# Fitting an antibody to a charged site on a DUF2218 protein

This site asks a binder to cover a greasy patch while satisfying the charges around it. Phenylalanines, an isoleucine and a proline offer nonpolar surface, while nearby helices carry arginines, a lysine, histidines and acidic groups, which are costly to bury without partners. The target is a DUF2218 domain-containing protein from Roseobacteraceae, possibly just one domain of it, and the binder is an antibody Fv.

Target sequence: MFTSTAKFTTQRASGYLQQLCKHFAHKIEVQFDATSGLITFPFGQCVLAAEDGVLEFTVSGETQADLTQTRRVIASHFERFAFREHPKLDWQPVVSA

Starting Fv: VH: EVQLQQSGPELVRPGASMKISCKASGYTFTDHDMNWVKQSHGKNLEWIGLIMPLSGYTSYNQKFKGKATLTVDKSSSTAYMELLSLTSEDSAVYYCARKREPSYGSREGLYWGQGTTLTVSS VL: QAVVTQESALTTSPGETVTLTCRSSTGAEEDGNFLNWVQEKPDHLFTGLIGGTSNRAPGVPARFSGSLIGDKAALTITGAQTEDEAIYFCALPDVFDWVFGGGTKLTVL

Predicted structure:
């Protein structure tokens, strides 16, 4: 199991969380509310948290390839929704558990 | 420069199978998903499916499950689509295509292969 | 399933401005639906014109512009030229599926 995290500071943290979760909910298993989310991809998982103006992403995968794919999908969609803020997600080093 | 070079036109008999190739260059092959599109007579475009070269994950349009099989060869940066049990209804032009942005862009448009014409004749 | 709807055909003349429209059944840009425009010229030559509502791809002439009009994406050709006669598809490319409109045949007379 490999994991990686990123945080993004924004006044729209809850809005982006819900927008991301709603987008994927039509296609795959998603659970969310205004402050937390869980997106379960076939190849990995993303946990989202929105609190105190910070949107936190925690992605995971069984292999490094799965983690990379999950991170890529989440980041590209967040950048799409948050285009006007020009986001650059700073992913922490991959952690093996 | 990104290029998607497809294999040439094919003439095949009904009931046969055939494989179309799409050789990618100008980018890191595993950074982008590869999509396949069918263009039937009368201009209709239908998405067939995709393959994520990094993970090996595939997703198919329900209409093409059992008809199309998507694979990649990472060492040659080539995507393949195999079409099974061909009929005249499979006669079309087939394209590989990908989104321009890799992982962090979302708004840049599409790259297209040049197309592969498949003719299924009795 | 998303349904992407376009005009079937439009006619314009050289030098005129023409606008093609595209609508997704699942909503517009604010719902995460970034519609792309693709041009098909004779001999199956496909060129991506516009991504993400308004971003012109490299090498696309400046007369092509993308915008939103209400809940629709719009492709505007300002000062249409005879070589712009083509079929224009609207596409909704996503991570798990892509959806295409039926295409708009543009005639330039």
């Amino acid at each position: 199991m490999f994991t990686s995290t990123a945080k993004f500071t924004t006044q729209r943290a809850s809005g982006y969380l819900q927008q991301l979760c709603k987008h994927f909910a039509h296609k795959i298993e998603v659970q969310f509310d205004a402050t937390s989310g869980l997106i379960t991809f076939p190849f990995g998982q993303c946990v989202l948290a929105a609190e105190d103006g910070v949107l936190e992403f925690t992605v995971s995968g069984e292999t490094q390839a799965d983690l990379t794919q999950t991170r890529r999908v989440i980041a590209s969609h967040f950048e799409r929704f948050a285009f006007r803020e020009h986001p650059k997600l700073d992913w922490q080093p991959v952690v093996s558990a | 420069e990104v290029q998607l070079q497809q294999s040439g036109p094919e003439l095949v008999r009904p009931g046969a199978s055939m494989k179309i190739s799409c050789k990618a260059s100008g980018y890191t092959f595993t950074d982008h998903d590869m999509n396949w599109v069918k263009q039937s007579h009368g201009k209709n475009l239908e998405w067939i499916g995709l393959i994520m070269p990094l993970s090996g994950y595939t997703s198919y349009n329900q209409k093409f499950k059992g008809k199309a099989t998507l694979t990649v060869d990472k060492s040659s940066s080539t995507a393949y689509m195999e079409l099974l049990s061909l009929t005249s209804e499979d006669s079309a032009v087939y394209y590989c295509a990908r989104k321009r942005e890799p992982s962090y862009g979302s708004r840049e448009g599409l790259y297209w292969g040049q197309g592969t014409t498949l003719t299924v004749s009795s | 399933q998303a349904v992407v709807t376009q005009e079937s055909a439009l006619t314009t003349s050289p030098g005129e401005t023409v606008t093609l429209t595209c609508r997704s059944s699942t909503g517009a840009e604010e719902d995460g639906n970034f519609l792309n425009w693709v041009q098909e010229k004779p001999d199956h030559l496909f060129t991506g014109l516009i991504g993400g509502t308004s971003n012109r791809a490299p090498g696309v002439p400046a007369r092509f512009s993308g915008s939103l009009i209400g809940d629709k994406a719009a492709l505007t050709i300002t000062g249409a030229q005879t070589e712009d006669e083509a079929i224009y598809f609207c596409a909704l490319p996503d991570v798990f599926d892509w959806v295409f409109g039926g295409g708009t045949k543009l005639t330039v007379l």

Numbering runs sequentially along each chain, and heavy and light always denote the antibody. At the start, the heavy loops meet target Gln69, Arg72 and their neighbours, while light CDR3 reaches the nonpolar patch and target Lys27. Each trial modifies the incumbent, the best design so far, and is judged against it. All structures and binding outcomes here are computer predictions, not measurements.

## Trial 1: Heavy His32→Tyr and Ser55→Asn

Together, heavy His32→Tyr and Ser55→Asn are expected to help greatly. Heavy Ser55 rests against target Gln69; the longer asparagine keeps that contact, reaches target Ala65 and hydrogen-bonds to target Asp66. Heavy His32 only grazes target Arg72, and tyrosine finds no lasting partner. An amide donating to a carboxylate is the likelier explanation, though neither replacement is tested alone. Both enter the incumbent.

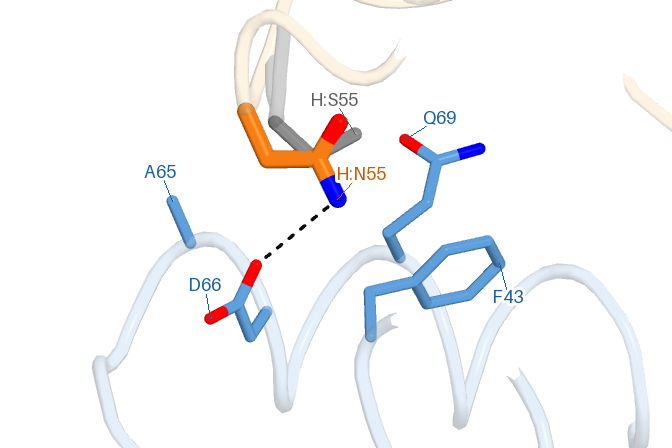
Heavy Ser55→Asn, with the old side chain gray, the new one orange, and target Phe43, Ala65, Asp66 and Gln69 blue. Each close-up shows one of several predicted models, with close polar atoms joined by dashes; the description keeps to bonds found in a majority of the models.

## Trial 2: Heavy Glu101→Arg and light Asp31→Gly

Heavy Glu101→Arg with light Asp31→Gly is expected to hurt badly. Heavy Glu101 has no stable target contact, light Asp31 merely brushes target His23, and the variant cannot be placed reliably. Removing two acids and adding a cation may suit this arginine-bearing surface poorly, but the contacts do not establish that.

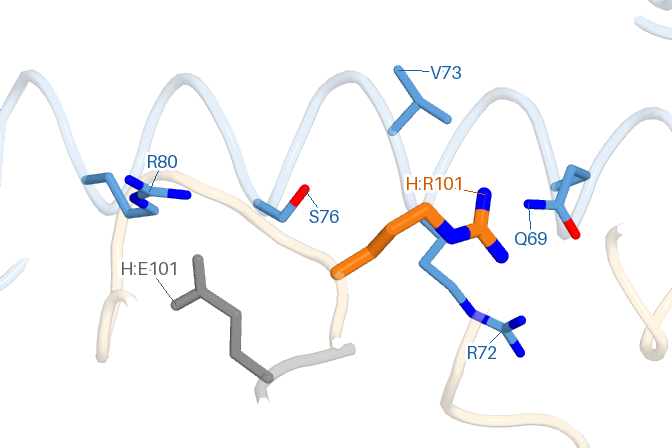
Heavy Glu101→Arg, overlaid on the earlier pose, with target Gln69, Arg72, Ser76 and Arg80.

## Trial 3: Heavy Tyr57→Met and light Glu30→Leu

Combining heavy Tyr57→Met and light Glu30→Leu is expected to hurt substantially. Methionine meets target Pro42 and Phe43 just as tyrosine does, and leucine loses only a faint touch on target Gln19. These contacts explain little. A flat ring may fit better than a flexible chain, or the lost negative charge may matter.

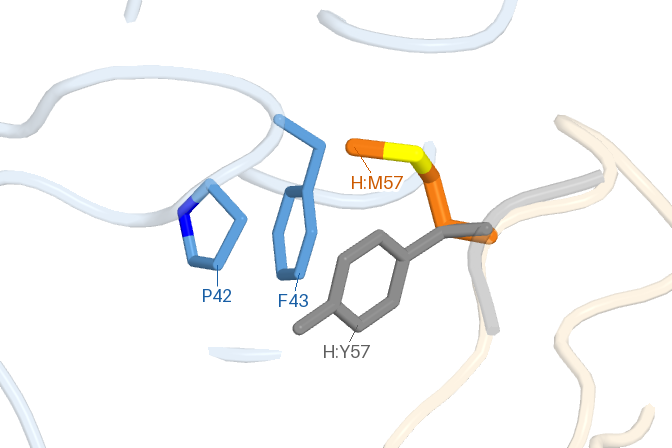
Heavy Tyr57→Met beside target Pro42 and Phe43.

## Trial 4: Heavy Ser106→Asn and light Val95→Ile

Little change is expected from heavy Ser106→Asn with light Val95→Ile. Isoleucine keeps valine's contact with target Val73 and extends to target His77, while asparagine skims target Arg80 where serine has no steady partner. Light position 95 appears to accept either branched nonpolar residue, and the incumbent stays.

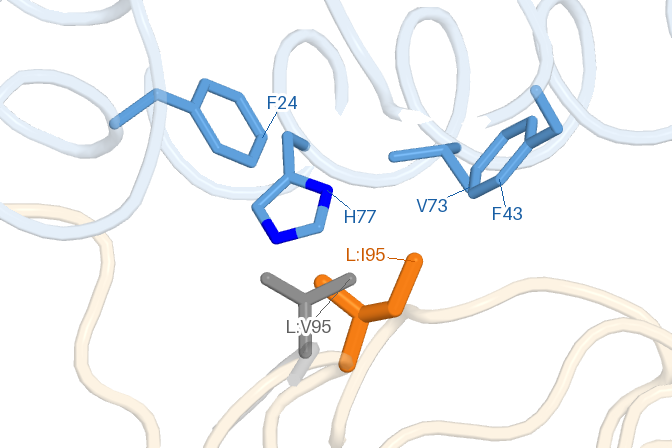
Light Val95→Ile among target Phe24, Phe43, Val73 and His77.

## Trial 5: Heavy Leu54→Thr and Ser103→Ala

Heavy Leu54→Thr and Ser103→Ala are expected neither to help nor to hurt appreciably. Threonine retains leucine's packing against target Ala65 and Thr68 and adds hydrogen bonds to target Gln69 and Arg72. Alanine loses a glancing contact with target Ser76. The new bonds may only repay the cost of shedding water. Neither replacement is kept.

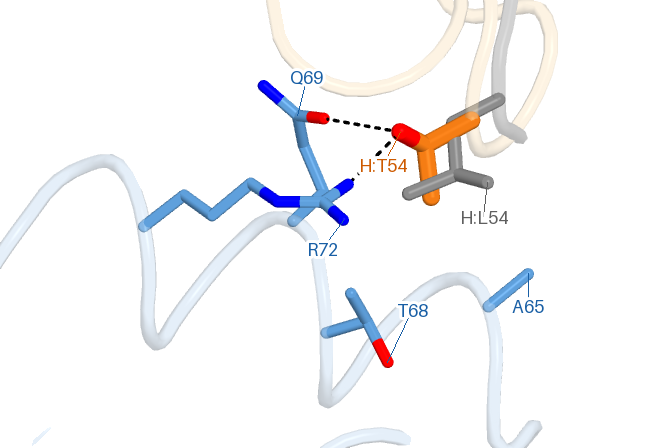
Heavy Leu54→Thr with target Ala65, Thr68, Gln69 and Arg72.

## Trial 6: Heavy Met52→Pro and Tyr104→Phe

The pairing of heavy Met52→Pro and Tyr104→Phe is expected to hurt severely. Methionine spans target Phe43 and Gln69, whereas proline reaches only the latter and may strain the loop. Tyrosine hydrogen-bonds to target Gln69 and leans on target His77; phenylalanine, lacking the hydroxyl, lies against target Ser76 instead. Either loss could be responsible.

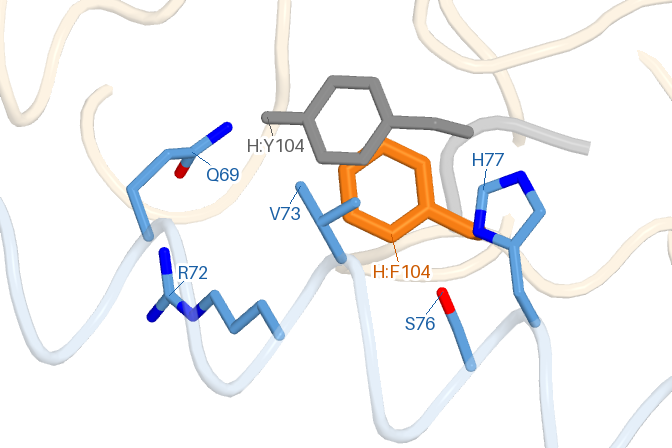
Heavy Tyr104→Phe near target Gln69, Ser76 and His77.

## Trial 7: Heavy Leu54→Arg and light Phe96→Leu

Heavy Leu54→Arg plus light Phe96→Leu is expected to hurt greatly. Light Phe96 nestles against target Ile28, Phe41, Pro42 and Phe43, while leucine reaches only target Lys27 and Ile28. Arginine gives up target Thr68 but forms a salt bridge to target Asp66 and a hydrogen bond to target Gln69.

The antibody also shifts: light Glu29 pairs with target Arg84, but heavy Asn55 loses its bond to target Asp66 and heavy Met52 leaves target Gln69. New salt bridges apparently cannot offset the lost aromatic packing and disturbed neighbours.

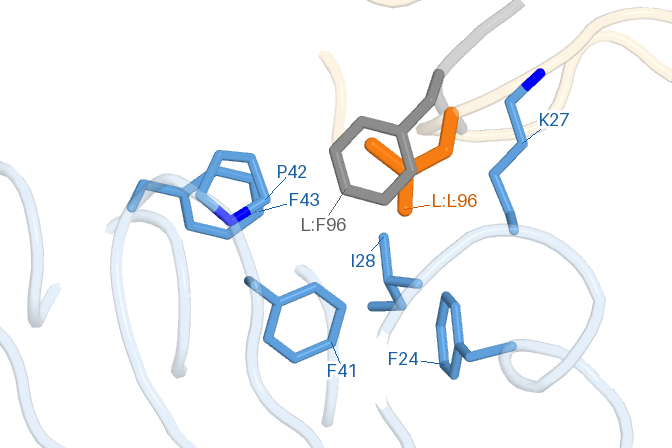
Light Phe96→Leu with target Lys27, Ile28, Phe41, Pro42 and Phe43.

## Trial 8: Heavy Asp31→Thr and Met52→Tyr

Introducing heavy Asp31→Thr and Met52→Tyr is expected to hurt sharply. Heavy Asp31 holds target Arg72 through a salt bridge and a backbone hydrogen bond, and threonine cannot supply the charge. Tyrosine may be too bulky for methionine's place against target Phe43 and Gln69. With no dependable structure for the variant, both explanations are tentative.

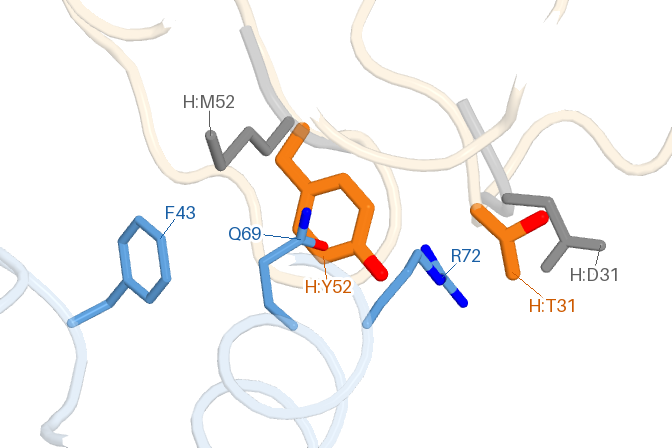
Heavy Met52→Tyr and Asp31→Thr, superimposed on the earlier pose, with target Phe43, Gln69 and Arg72.

## Trial 9: Heavy Asp31→Ser and Tyr57→Thr

Heavy Asp31→Ser and Tyr57→Thr are expected to hurt considerably. Serine preserves the backbone bond to target Arg72 but forfeits the salt bridge. Threonine still meets target Phe43 but loses target Pro42. Although heavy Leu54 gains contact with target Gln69, the missing charge, the missing ring or both seem to outweigh it.

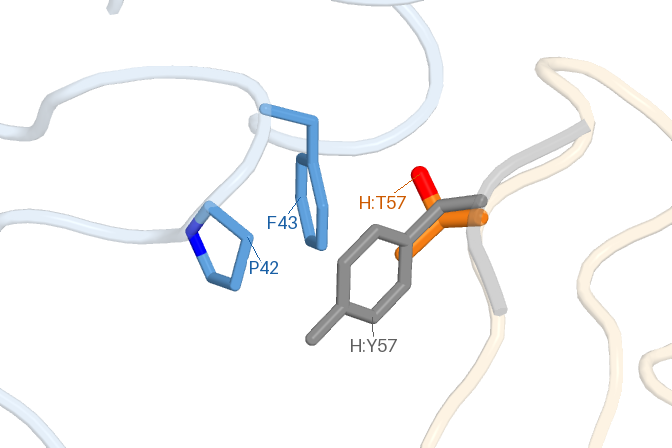
Heavy Tyr57→Thr beside target Pro42 and Phe43.

## Trial 10: Heavy Tyr104→Arg and Glu108→Asp

Taken together, heavy Tyr104→Arg and Glu108→Asp are expected to help. Arginine leaves tyrosine's partners, target Gln69 and His77, and lies against target His86. Neither acid at heavy position 108 touches the target consistently. The contacts offer no clear reason for the gain, though they suggest that the tyrosine's hydrogen bond is dispensable. This variant becomes the incumbent.

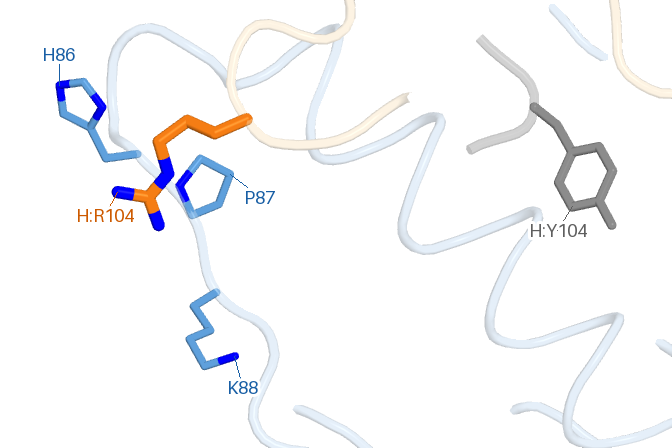
Heavy Tyr104→Arg, with the old binder overlaid on the new pose, near target His86, Pro87 and Lys88.

## Trial 11: Heavy Asn55→Phe and light Phe34→Glu

Heavy Asn55→Phe alongside light Phe34→Glu is expected to hurt badly. Phenylalanine cannot reproduce asparagine's hydrogen bond to target Asp66. Light Phe34 lies against target Arg80, and glutamate, despite its complementary charge, lacks that broad packing surface. No trustworthy arrangement emerges, so the cause remains uncertain.

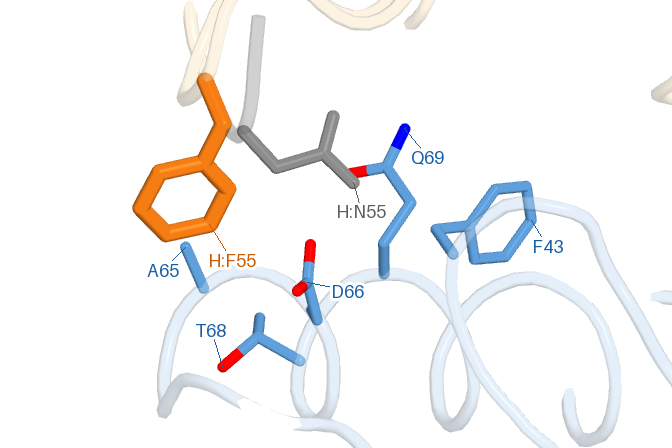
Heavy Asn55→Phe with target Ala65, Asp66 and Gln69.

## Trial 12: Heavy Leu54→Tyr and light Asp97→Gln

Pairing heavy Leu54→Tyr with light Asp97→Gln is expected to hurt severely. Neutral glutamine cannot maintain aspartate's salt bridge to target Lys27, and tyrosine may crowd leucine's seat on target Ala65 and Thr68. These are inferences from the incumbent, since the variant's placement is unresolved.

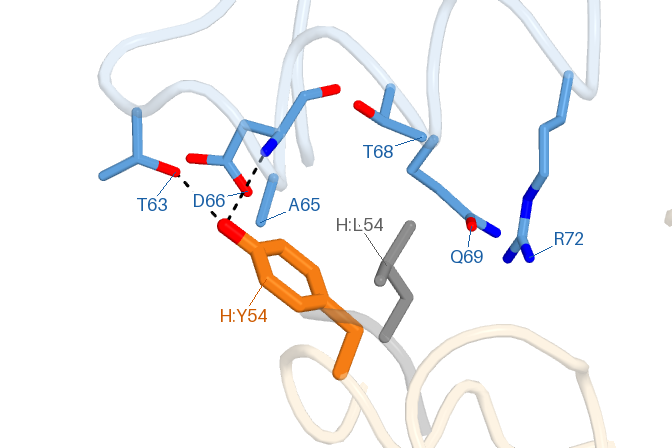
Heavy Leu54→Tyr near target Ala65, Asp66, Thr68 and Gln69.

## Trial 13: Heavy Asp33→Tyr and light Asp94→Ser

Heavy Asp33→Tyr and light Asp94→Ser are expected to hurt greatly. In the incumbent, heavy Asp33 hydrogen-bonds to target Gln69, while light Asp94 bonds to target His23 and His77 and pairs with target Lys27. Short, uncharged serine probably cannot sustain that network, and tyrosine adds bulk. The variant yields no convincing complex in which to check either idea.

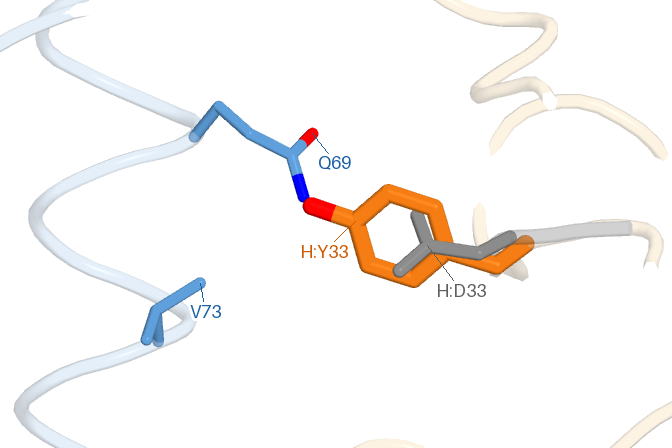
Heavy Asp33→Tyr, laid over the earlier pose, with target Gln69 and Val73.

## Trial 14: Heavy Asn55→Ser and light Asp31→Asn

The combination of heavy Asn55→Ser and light Asp31→Asn is expected to hurt substantially. Serine retains target Gln69 but loses target Ala65 and the bond to target Asp66. Light position 31 stays peripheral, grazing target Phe81 and now also target Gln19. This mirrors trial 1 and supports a role for heavy Asn55, although the lost light-chain charge may contribute.

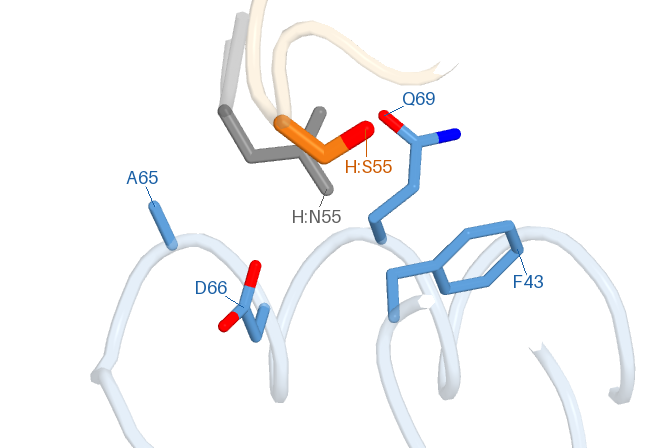
Heavy Asn55→Ser with target Phe43, Ala65, Asp66 and Gln69.

## Trial 15: Heavy Ser106→Gly and light Pro93→Ala

Heavy Ser106→Gly with light Pro93→Ala is expected to help. Neither position holds a target contact before or after, but others gain: heavy Pro102 packs against target Arg80, heavy Asp108 forms a salt bridge with it, and heavy Asn55 settles against target Asp66. Greater backbone freedom may let the loops seat better. Both replacements join the incumbent.

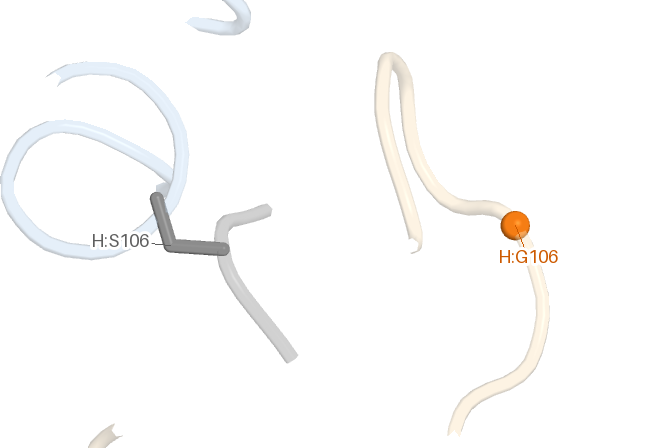
Heavy Ser106→Gly, with the old binder overlaid on the new pose and no target residue near enough to draw.

## The resulting design

The best design overall comes from trial 15: VH: EVQLQQSGPELVRPGASMKISCKASGYTFTDYDMNWVKQSHGKNLEWIGLIMPLNGYTSYNQKFKGKATLTVDKSSSTAYMELLSLTSEDSAVYYCARKREPSRGGRDGLYWGQGTTLTVSS VL: QAVVTQESALTTSPGETVTLTCRSSTGAEEDGNFLNWVQEKPDHLFTGLIGGTSNRAPGVPARFSGSLIGDKAALTITGAQTEDEAIYFCALADVFDWVFGGGTKLTVL

It carries heavy His32→Tyr, Ser55→Asn, Tyr104→Arg, Ser106→Gly and Glu108→Asp, plus light Pro93→Ala. Collectively they are expected to help greatly relative to the start, and the interface is modelled with confidence.

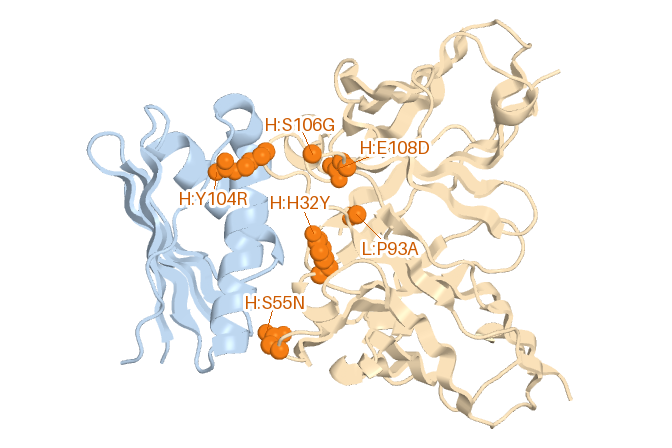
The whole final complex, with the target pale blue, the binder pale orange and side chains that differ from the start as orange spheres.

## What this target wants

The predictions favor broad nonpolar side chains around target Phe43: aromatic light Phe96 and heavy Tyr57, with flexible heavy Met52. Nearby, light position 95 accepts valine or isoleucine, and heavy position 54 leucine or threonine.

They also favor matched polar partners: heavy Asp31 for target Arg72, light Asp94 and Asp97 for target Lys27, heavy Asp33 for target Gln69, and the amide of heavy Asn55 for target Asp66. Target Arg80 receives both charge, from heavy Glu101 and Asp108, and aromatic packing, from light Phe34. Small residues at heavy 106 and light 93 may assist indirectly.

Because replacements come in pairs, these individual preferences remain inferences. Overall, the predictions argue against removing acids, shrinking the aromatic contacts, putting bulky rings at heavy positions 33, 52, 54 or 55, and trading established packing for an extra salt bridge.